A binder for the tRNA 2'-O-methylase of Euryarchaeota must recognize a largely helical surface on which aromatic and aliphatic side chains lie among charged ones. Covering nonpolar groups favors association, but stripping water from a charge is costly unless a partner compensates for it. The problem is to satisfy both kinds of chemistry with one small fold, here an 88-residue minibinder.

Target sequence: MREPSGQWLDLLQEAGCSRSVIRHCMTVRDAVLGYDKRSFAETGLLEAGALLHDIGRGITHGIAHAQAGAMYCRRRGLPEAVARIVECHLGAGLTADECTLLRLLPIDCIPRTIEEKMVANADNLVAGERIIHIEERMMRSFHLPRHLKKRLFHLWLEMEIIRRSPIK

Starting binder: EARKLKLTEKEFREIYEFQQKLGRIVGLPFPDDPEELRKLVRAAKHEGNAELYEWFRELDKRLERAGLEDELDKFLFLFAALMSSEDN

Co-folded model of the target and the binder:
């Protein structure tokens, strides 16, 4: 019996993702499924979103990979919830205005659902195939505009408040 | 597995003093001694207590409103170090 992750790994290969991209996506999947409050989210959606978040890197390595990946997921008939996770994963997301300024489609790419936030945050805590702490992510992001660094940190803070909540 | 950060006692005290100074500047109460901060860090990490995170959120908002952006940038890095460090 094939694990659900096998079908997503096949899709990454079909899209042209390199072996290193695939290993990165597997690391992000492991991180998100290890999140203490993962039960707040739909597990199948988390796994699919985490494994597929970088699928657009089979098409482009630039900033457009999030939107390109989401379009690829939609063309393949995947659920909109999966496409939204992919679309919103870059850092802590981009507003429609920011997307316009970056020559991307002018759509809101801010993570809003718990699944979207969990995947984006987990991706920010992975460098290549290594799980990292928020301090290292902030150091690696030093060059970003201040508002983007703040958005990234605030996503992490929200996830830590949820992680530490007494609610199960 | 993520590499653990360990803060020396001097580094911890410097973070405490900087954060206390920022709290005074924007009128936000902060613990009167470093051991109270250490208790809040442990509570945040191990006991589900959100007090320190909510403190950070309010401090961030007040620093931004005051236009103290360089102080905010430094605070973000130091708070990340504090929350990423090993407990001793």
């Amino acid at each position: 019996m094939r694990e659900p992750s096998g079908q997503w790994l096949d899709l990454l290969q079909e899209a042209g993702c390199s072996r290193s991209v695939i290993r990165h996506c597997m690391t992000v999947r492991d991180a998100v499924l290890g999140y203490d409050k993962r039960s707040f989210a739909e597990t199948g959606l988390l796994e699919a979103g985490a494994l597929l978040h970088d699928i657009g890197r089979g098409i482009t390595h630039g900033i457009a990979h999030a939107q390109a990946g989401a379009m690829y997921c939609r063309r393949r008939g995947l659920p909109e919830a999966v496409a939204r996770i992919v679309e919103c994963h870059l850092g802590a997301g981009l507003t429609a205005d920011e997307c316009t300024l970056l020559r991307l489609l002018p759509i809101d790419c801010i993570p809003r659902t718990i699944e979207e936030k969990m995947v984006a945050n987990a991706d920010n805590l992975v460098a290549g195939e290594r799980i990292i702490h928020i301090e290292e992510r902030m150091m690696r992001s030093f060059h970003l505009p201040r508002h983007l660094k703040k958005r990234l940190f605030h996503l992490w803070l929200e996830m830590e408040i949820i992680r530490r909540s007494p609610i199960k | 597995e993520a590499r653990k950060l360990k803060l020396t006692e001097k580094e911890f005290r410097e973070i405490y003093e900087f954060q206390q100074k920022l709290g005074r500047i924007v009128g936000l109460p902060f613990p009167d001694d470093p051991e109270e901060l250490r208790k809040l860090v442990r509570a945040a990490k191990h006991e589900g207590n959100a007090e320190l995170y909510e403190w950070f959120r309010e401090l961030d908002k007040r620093l931004e409103r005051a236009g103290l952006e360089d102080e905010l940038d430094k605070f973000l890095f130091l708070f990340a170090a504090l929350m990423s460090s090993e407990d001793n």

All structures and effects on binding described here come from computation rather than measurement. Each variant is compared with its parent, the best design up to that point.

Phe77Arg, in the binder's fourth helix, gives a poorer predicted binder. It exchanges an aromatic ring for a flexible cation, but neither parent nor variant can be placed reliably on the target, so no contact explains the loss. Phe77 stays.

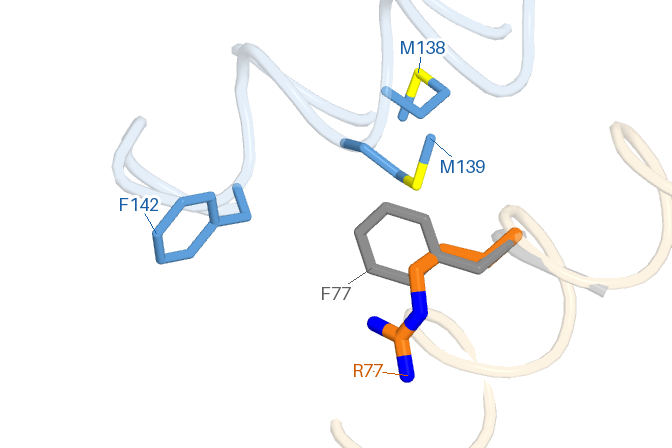
Phe77Arg is shown with target Met138, Met139 and Phe142, with the old side chain in gray, the new one in orange and target residues in blue. Each close-up shows one of several predicted models, with close polar atoms joined by dashes; the text goes by what most predictions agree on, which may be fewer bonds.

Ala2His, in the loop at the binder's amino terminus, is expected to hurt. A methyl group gives way to a larger, polar imidazole. With the binding geometry still uncertain, the cause is unclear, and the starting design remains the parent.

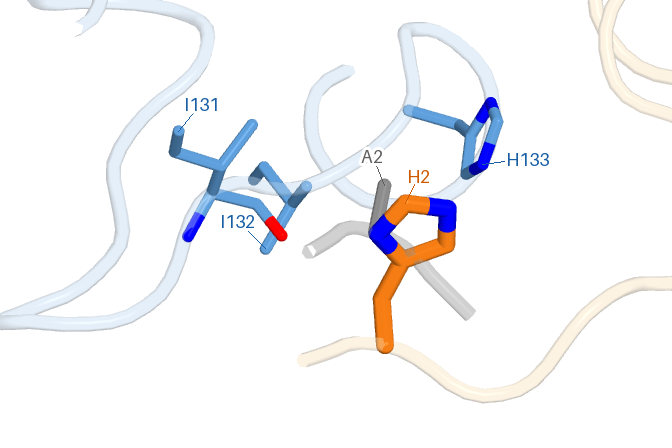
Ala2His appears with target Ile131, Ile132 and His133.

With Ala81His, in helix 4, the design is expected to be a weaker binder. Histidine favors a helix less than alanine does, which may contribute, but there is no dependable model of the contacts. The replacement is dropped.

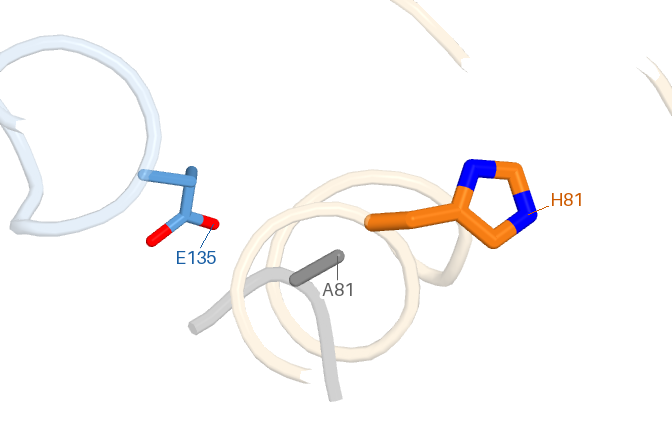
Ala81His is drawn with target Glu135.

Asp73Glu, also in helix 4, yields a far better predicted binder. Where the parent has no well-defined placement, the variant has one, with Glu73 forming salt bridges to target Arg146 and Lys149. The charge is unchanged, so the gain plausibly comes from the extra methylene, which extends the carboxylate's reach and suits a helix better. This variant becomes the parent.

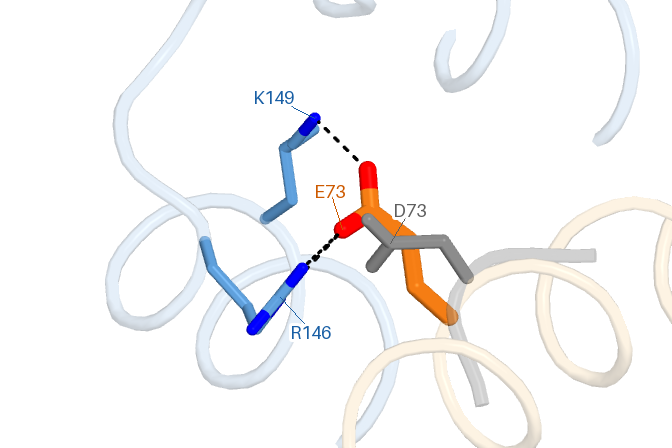
Asp73Glu is shown with target Arg146 and Lys149.

Glu1Asp and Asp70Arg together leave predicted binding about the same. At the binder's terminus, a glancing contact with target Ile131 disappears. In helix 4, the salt bridge from Asp70 to target Arg146 gives way to two positive charges close together. The contacts do not explain why this is tolerated, though solvent may screen the repulsion. Neither replacement is kept.

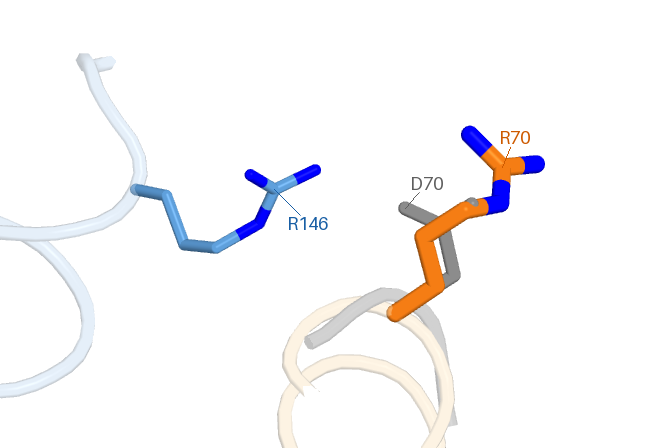
Asp70Arg appears with target Arg146.

Leu76Met, in helix 4, is expected to help. Both side chains rest against target Lys150 and Phe153, and elsewhere binder Arg57 gains contact with target Ile161. Methionine is unbranched and flexible, so it may conform better to the aromatic ring and the hydrocarbon stem of the lysine. Met76 is carried forward.

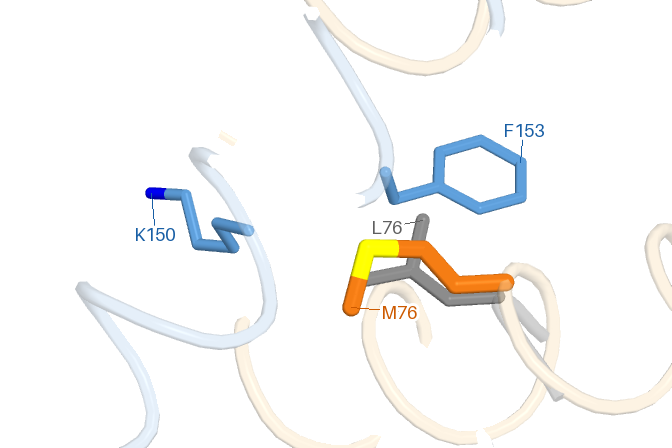
Leu76Met is drawn with target Lys150 and Phe153.

The variant combining Lys45Ile and Ala80Val is a far poorer predicted binder. Position 45, in helix 2, only grazes target Arg164 with either side chain. In helix 4, Ala80 sits against target Ile134 and Glu135, while valine also reaches Met138, Phe153 and Trp156. Meanwhile binder Met83 loses target Trp156, and binder Ser84 loses its hydrogen bond to the target backbone at Glu135. The branched valine may wedge the helix away, gaining contacts at its neighbors' expense, but the replacements cannot be judged separately. Both are discarded.

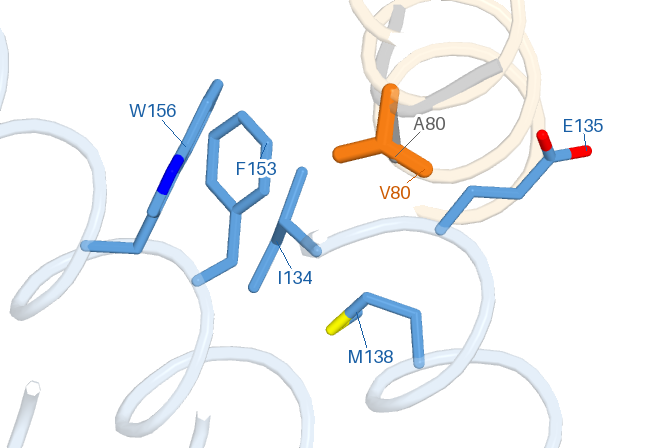
Ala80Val is shown with target Ile134, Glu135, Met138, Phe153 and Trp156.

Arg57Leu, in helix 3, is expected to make little difference. Arginine lies against target Leu157 and Ile161, whereas leucine meets only Leu157. Binder Leu5 and Glu54 also lose their packing, while the backbone of binder Lys45 gains a hydrogen bond to target Arg164 and binder Asp60 pairs with target Lys150. These changes may offset one another, and the parent keeps Arg57.

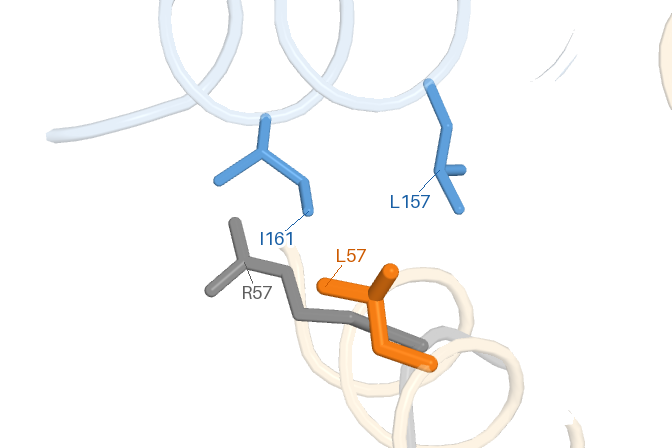
Arg57Leu appears with target Leu157 and Ile161.

The Asp60Ser variant, also altered in helix 3, is expected to be a much stronger binder. Aspartate both presses against target His154 and hydrogen-bonds to it. Serine keeps just the hydrogen bond, and binder Met76 now reaches target Met138. A small neutral hydroxyl probably costs less to desolvate than a carboxylate, and it may let the helices settle together. Ser60 joins the parent.

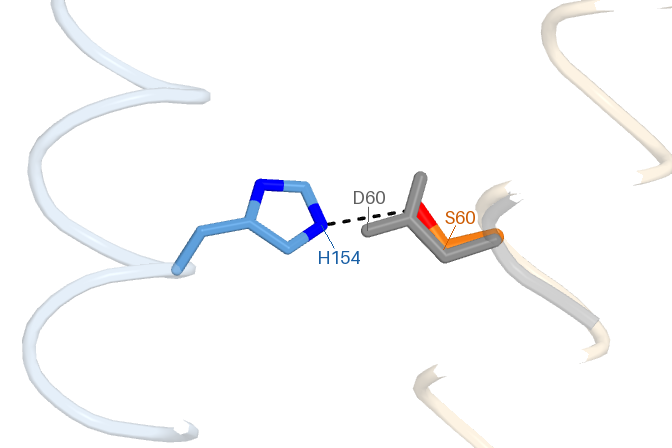
Asp60Ser is drawn with target His154.

Glu54Pro is expected to hurt greatly. Glutamate at this helix 3 position leans on target Ile161, which proline hardly reaches. Proline also lacks the amide hydrogen needed for helical hydrogen bonding, so it likely disturbs a helix that faces the target. A new hydrogen bond from the backbone of binder Lys45 to target Arg164 does not compensate, and Glu54 stays.

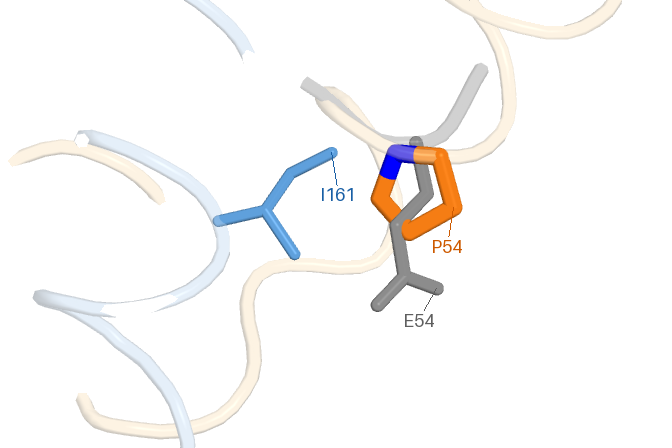
Glu54Pro is shown with target Ile161.

Pairing Tyr53Lys with Phe77Tyr produces a poorer predicted binder. In helix 3, Tyr53 spans target Trp156, Leu157, Glu160, Ile161 and Arg164. Lysine adds a salt bridge and a backbone hydrogen bond with target Glu160, but gives up Trp156 and Arg164 and approaches the like charge of target Arg163. Binder Ala44 and Ala50 also lose hold of Arg164. Tyr77 retains the phenylalanine's packing with target Met138, Met139 and Phe142, and trades contact with target Lys149 for a hydrogen bond to the Met138 backbone. Loss of the broad ring at position 53 is a plausible cause, though not an isolated one. The parent is unchanged.

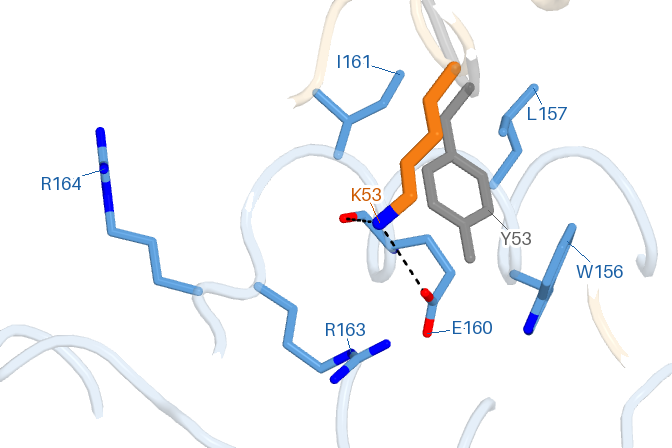
Tyr53Lys appears with target Trp156, Leu157, Glu160, Ile161, Arg163 and Arg164.

With Ala50Gln, in helix 3, the design is expected to be a weaker binder. Alanine and glutamine both lie against target Arg164, so the contacts leave the result unexplained. The amide may lose hydration without finding a partner. Ala50 is retained.

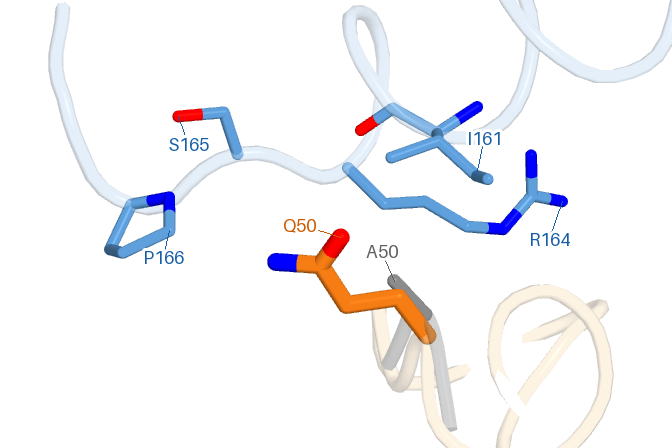
Ala50Gln is drawn with target Ile161, Arg164, Ser165 and Pro166.

Phe56Ala and Ala81Lys together make a better predicted binder. In helix 3, alanine keeps the phenylalanine's contact with target Leu157 but leaves Phe153. Binder Phe75 now meets target Phe153 and binder Phe79 meets target Leu157, suggesting that removing one ring makes room for others. Binder Arg57 leaves Leu157, and binder Ser60 exchanges its hydrogen bond to target His154 for packing. In helix 4, Lys81 lies along target Glu135, which alanine only brushes. Their opposite charges may help, although no salt bridge appears. Neither replacement can be credited alone, and both are carried forward.

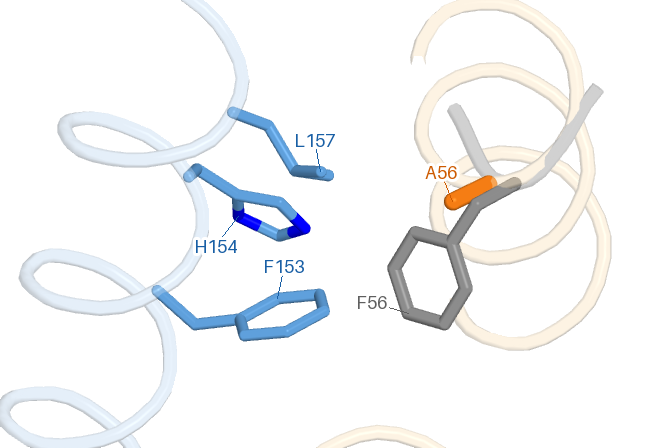
Phe56Ala is shown with target Phe153, His154 and Leu157.

Gly48Gln, in the loop between helices 2 and 3, is expected neither to help nor to hurt. Glycine skims target Arg164, while glutamine hydrogen-bonds to the backbone of target Ser165. The backbones of binder Lys45 and Asn49 gain hydrogen bonds with Arg164, and binder Ala50 reaches target Ile161. The new polar bonds may simply replace equally good ones to water. Gly48 remains.

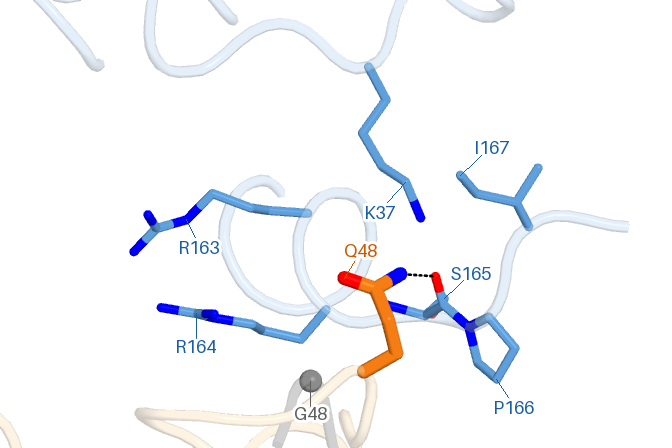
Gly48Gln appears with target Lys37, Arg163, Arg164, Ser165, Pro166 and Ile167.

The variant carrying Leu5Pro and Phe77Ile is about as good a predicted binder as its parent. In the amino-terminal loop, proline loses the leucine's contact with target Glu135. Phe77 nestles among target Met138, Met139, Phe142 and Lys149, whereas isoleucine merely grazes Met139. Binder Tyr53 loses target Leu157, and binder Glu64 gains packing against target Lys150. The contacts do not explain why these losses cost so little. The pair is not adopted.

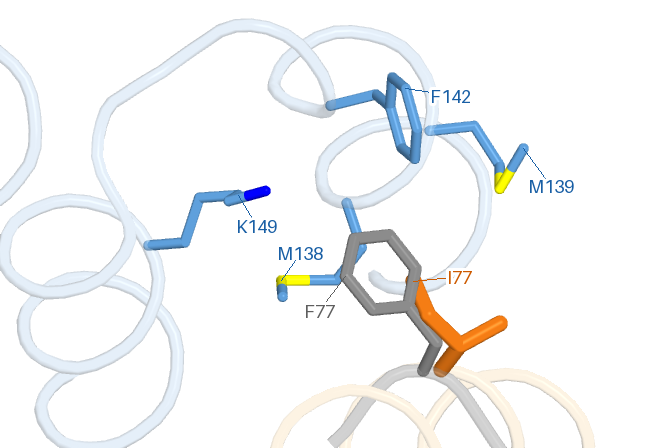
Phe77Ile is drawn with target Met138, Met139, Phe142 and Lys149.

The best design overall carries Asp73Glu, Leu76Met, Asp60Ser, Phe56Ala and Ala81Lys. It is a far better predicted binder than the start, and its interface is modelled with confidence.

Final binder: EARKLKLTEKEFREIYEFQQKLGRIVGLPFPDDPEELRKLVRAAKHEGNAELYEWARELSKRLERAGLEDELEKFMFLFAKLMSSEDN

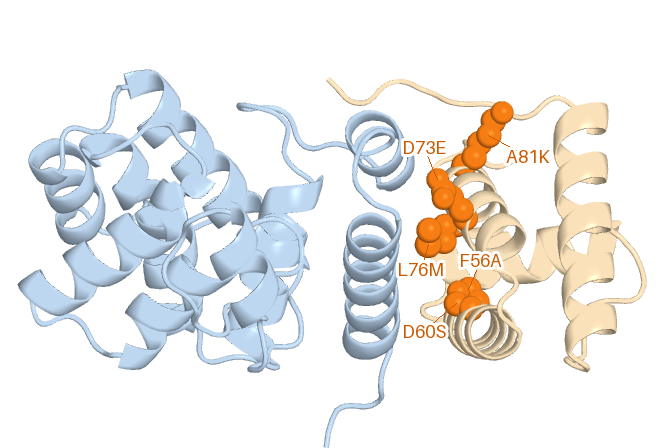
The final complex is shown with the target in pale blue, the binder in pale orange and the side chains that differ from the start as orange spheres.

The predictions favor a binder that covers this target's nonpolar surface with helices 3 and 4. Binder Tyr53, Phe75, Met76, Phe79 and Met83 together cover target Phe153, Trp156, Leu157 and Ile161, with flexible methionine preferred to leucine at 76. Binder position 77, facing target Met138, Met139 and Phe142, appears to prefer a nonpolar side chain, though not necessarily a ring. Alongside, binder Glu64, Glu69, Asp70 and Glu73 answer the basic patch of target Arg146, Lys149 and Lys150. Glutamate at 73 is strongly favored over aspartate, whereas the acid at 70 seems dispensable.

Elsewhere on the binder, the predictions favor small side chains: serine at 60, alanine at 50 and probably 80, and alanine at 56 when accompanied by lysine at 81. They disfavor proline at 54, arginine at 77, histidine at 2 or 81, and probably lysine in place of the ring at 53. Added bulk is best avoided where it may displace neighbors, since more contacts need not mean stronger predicted binding.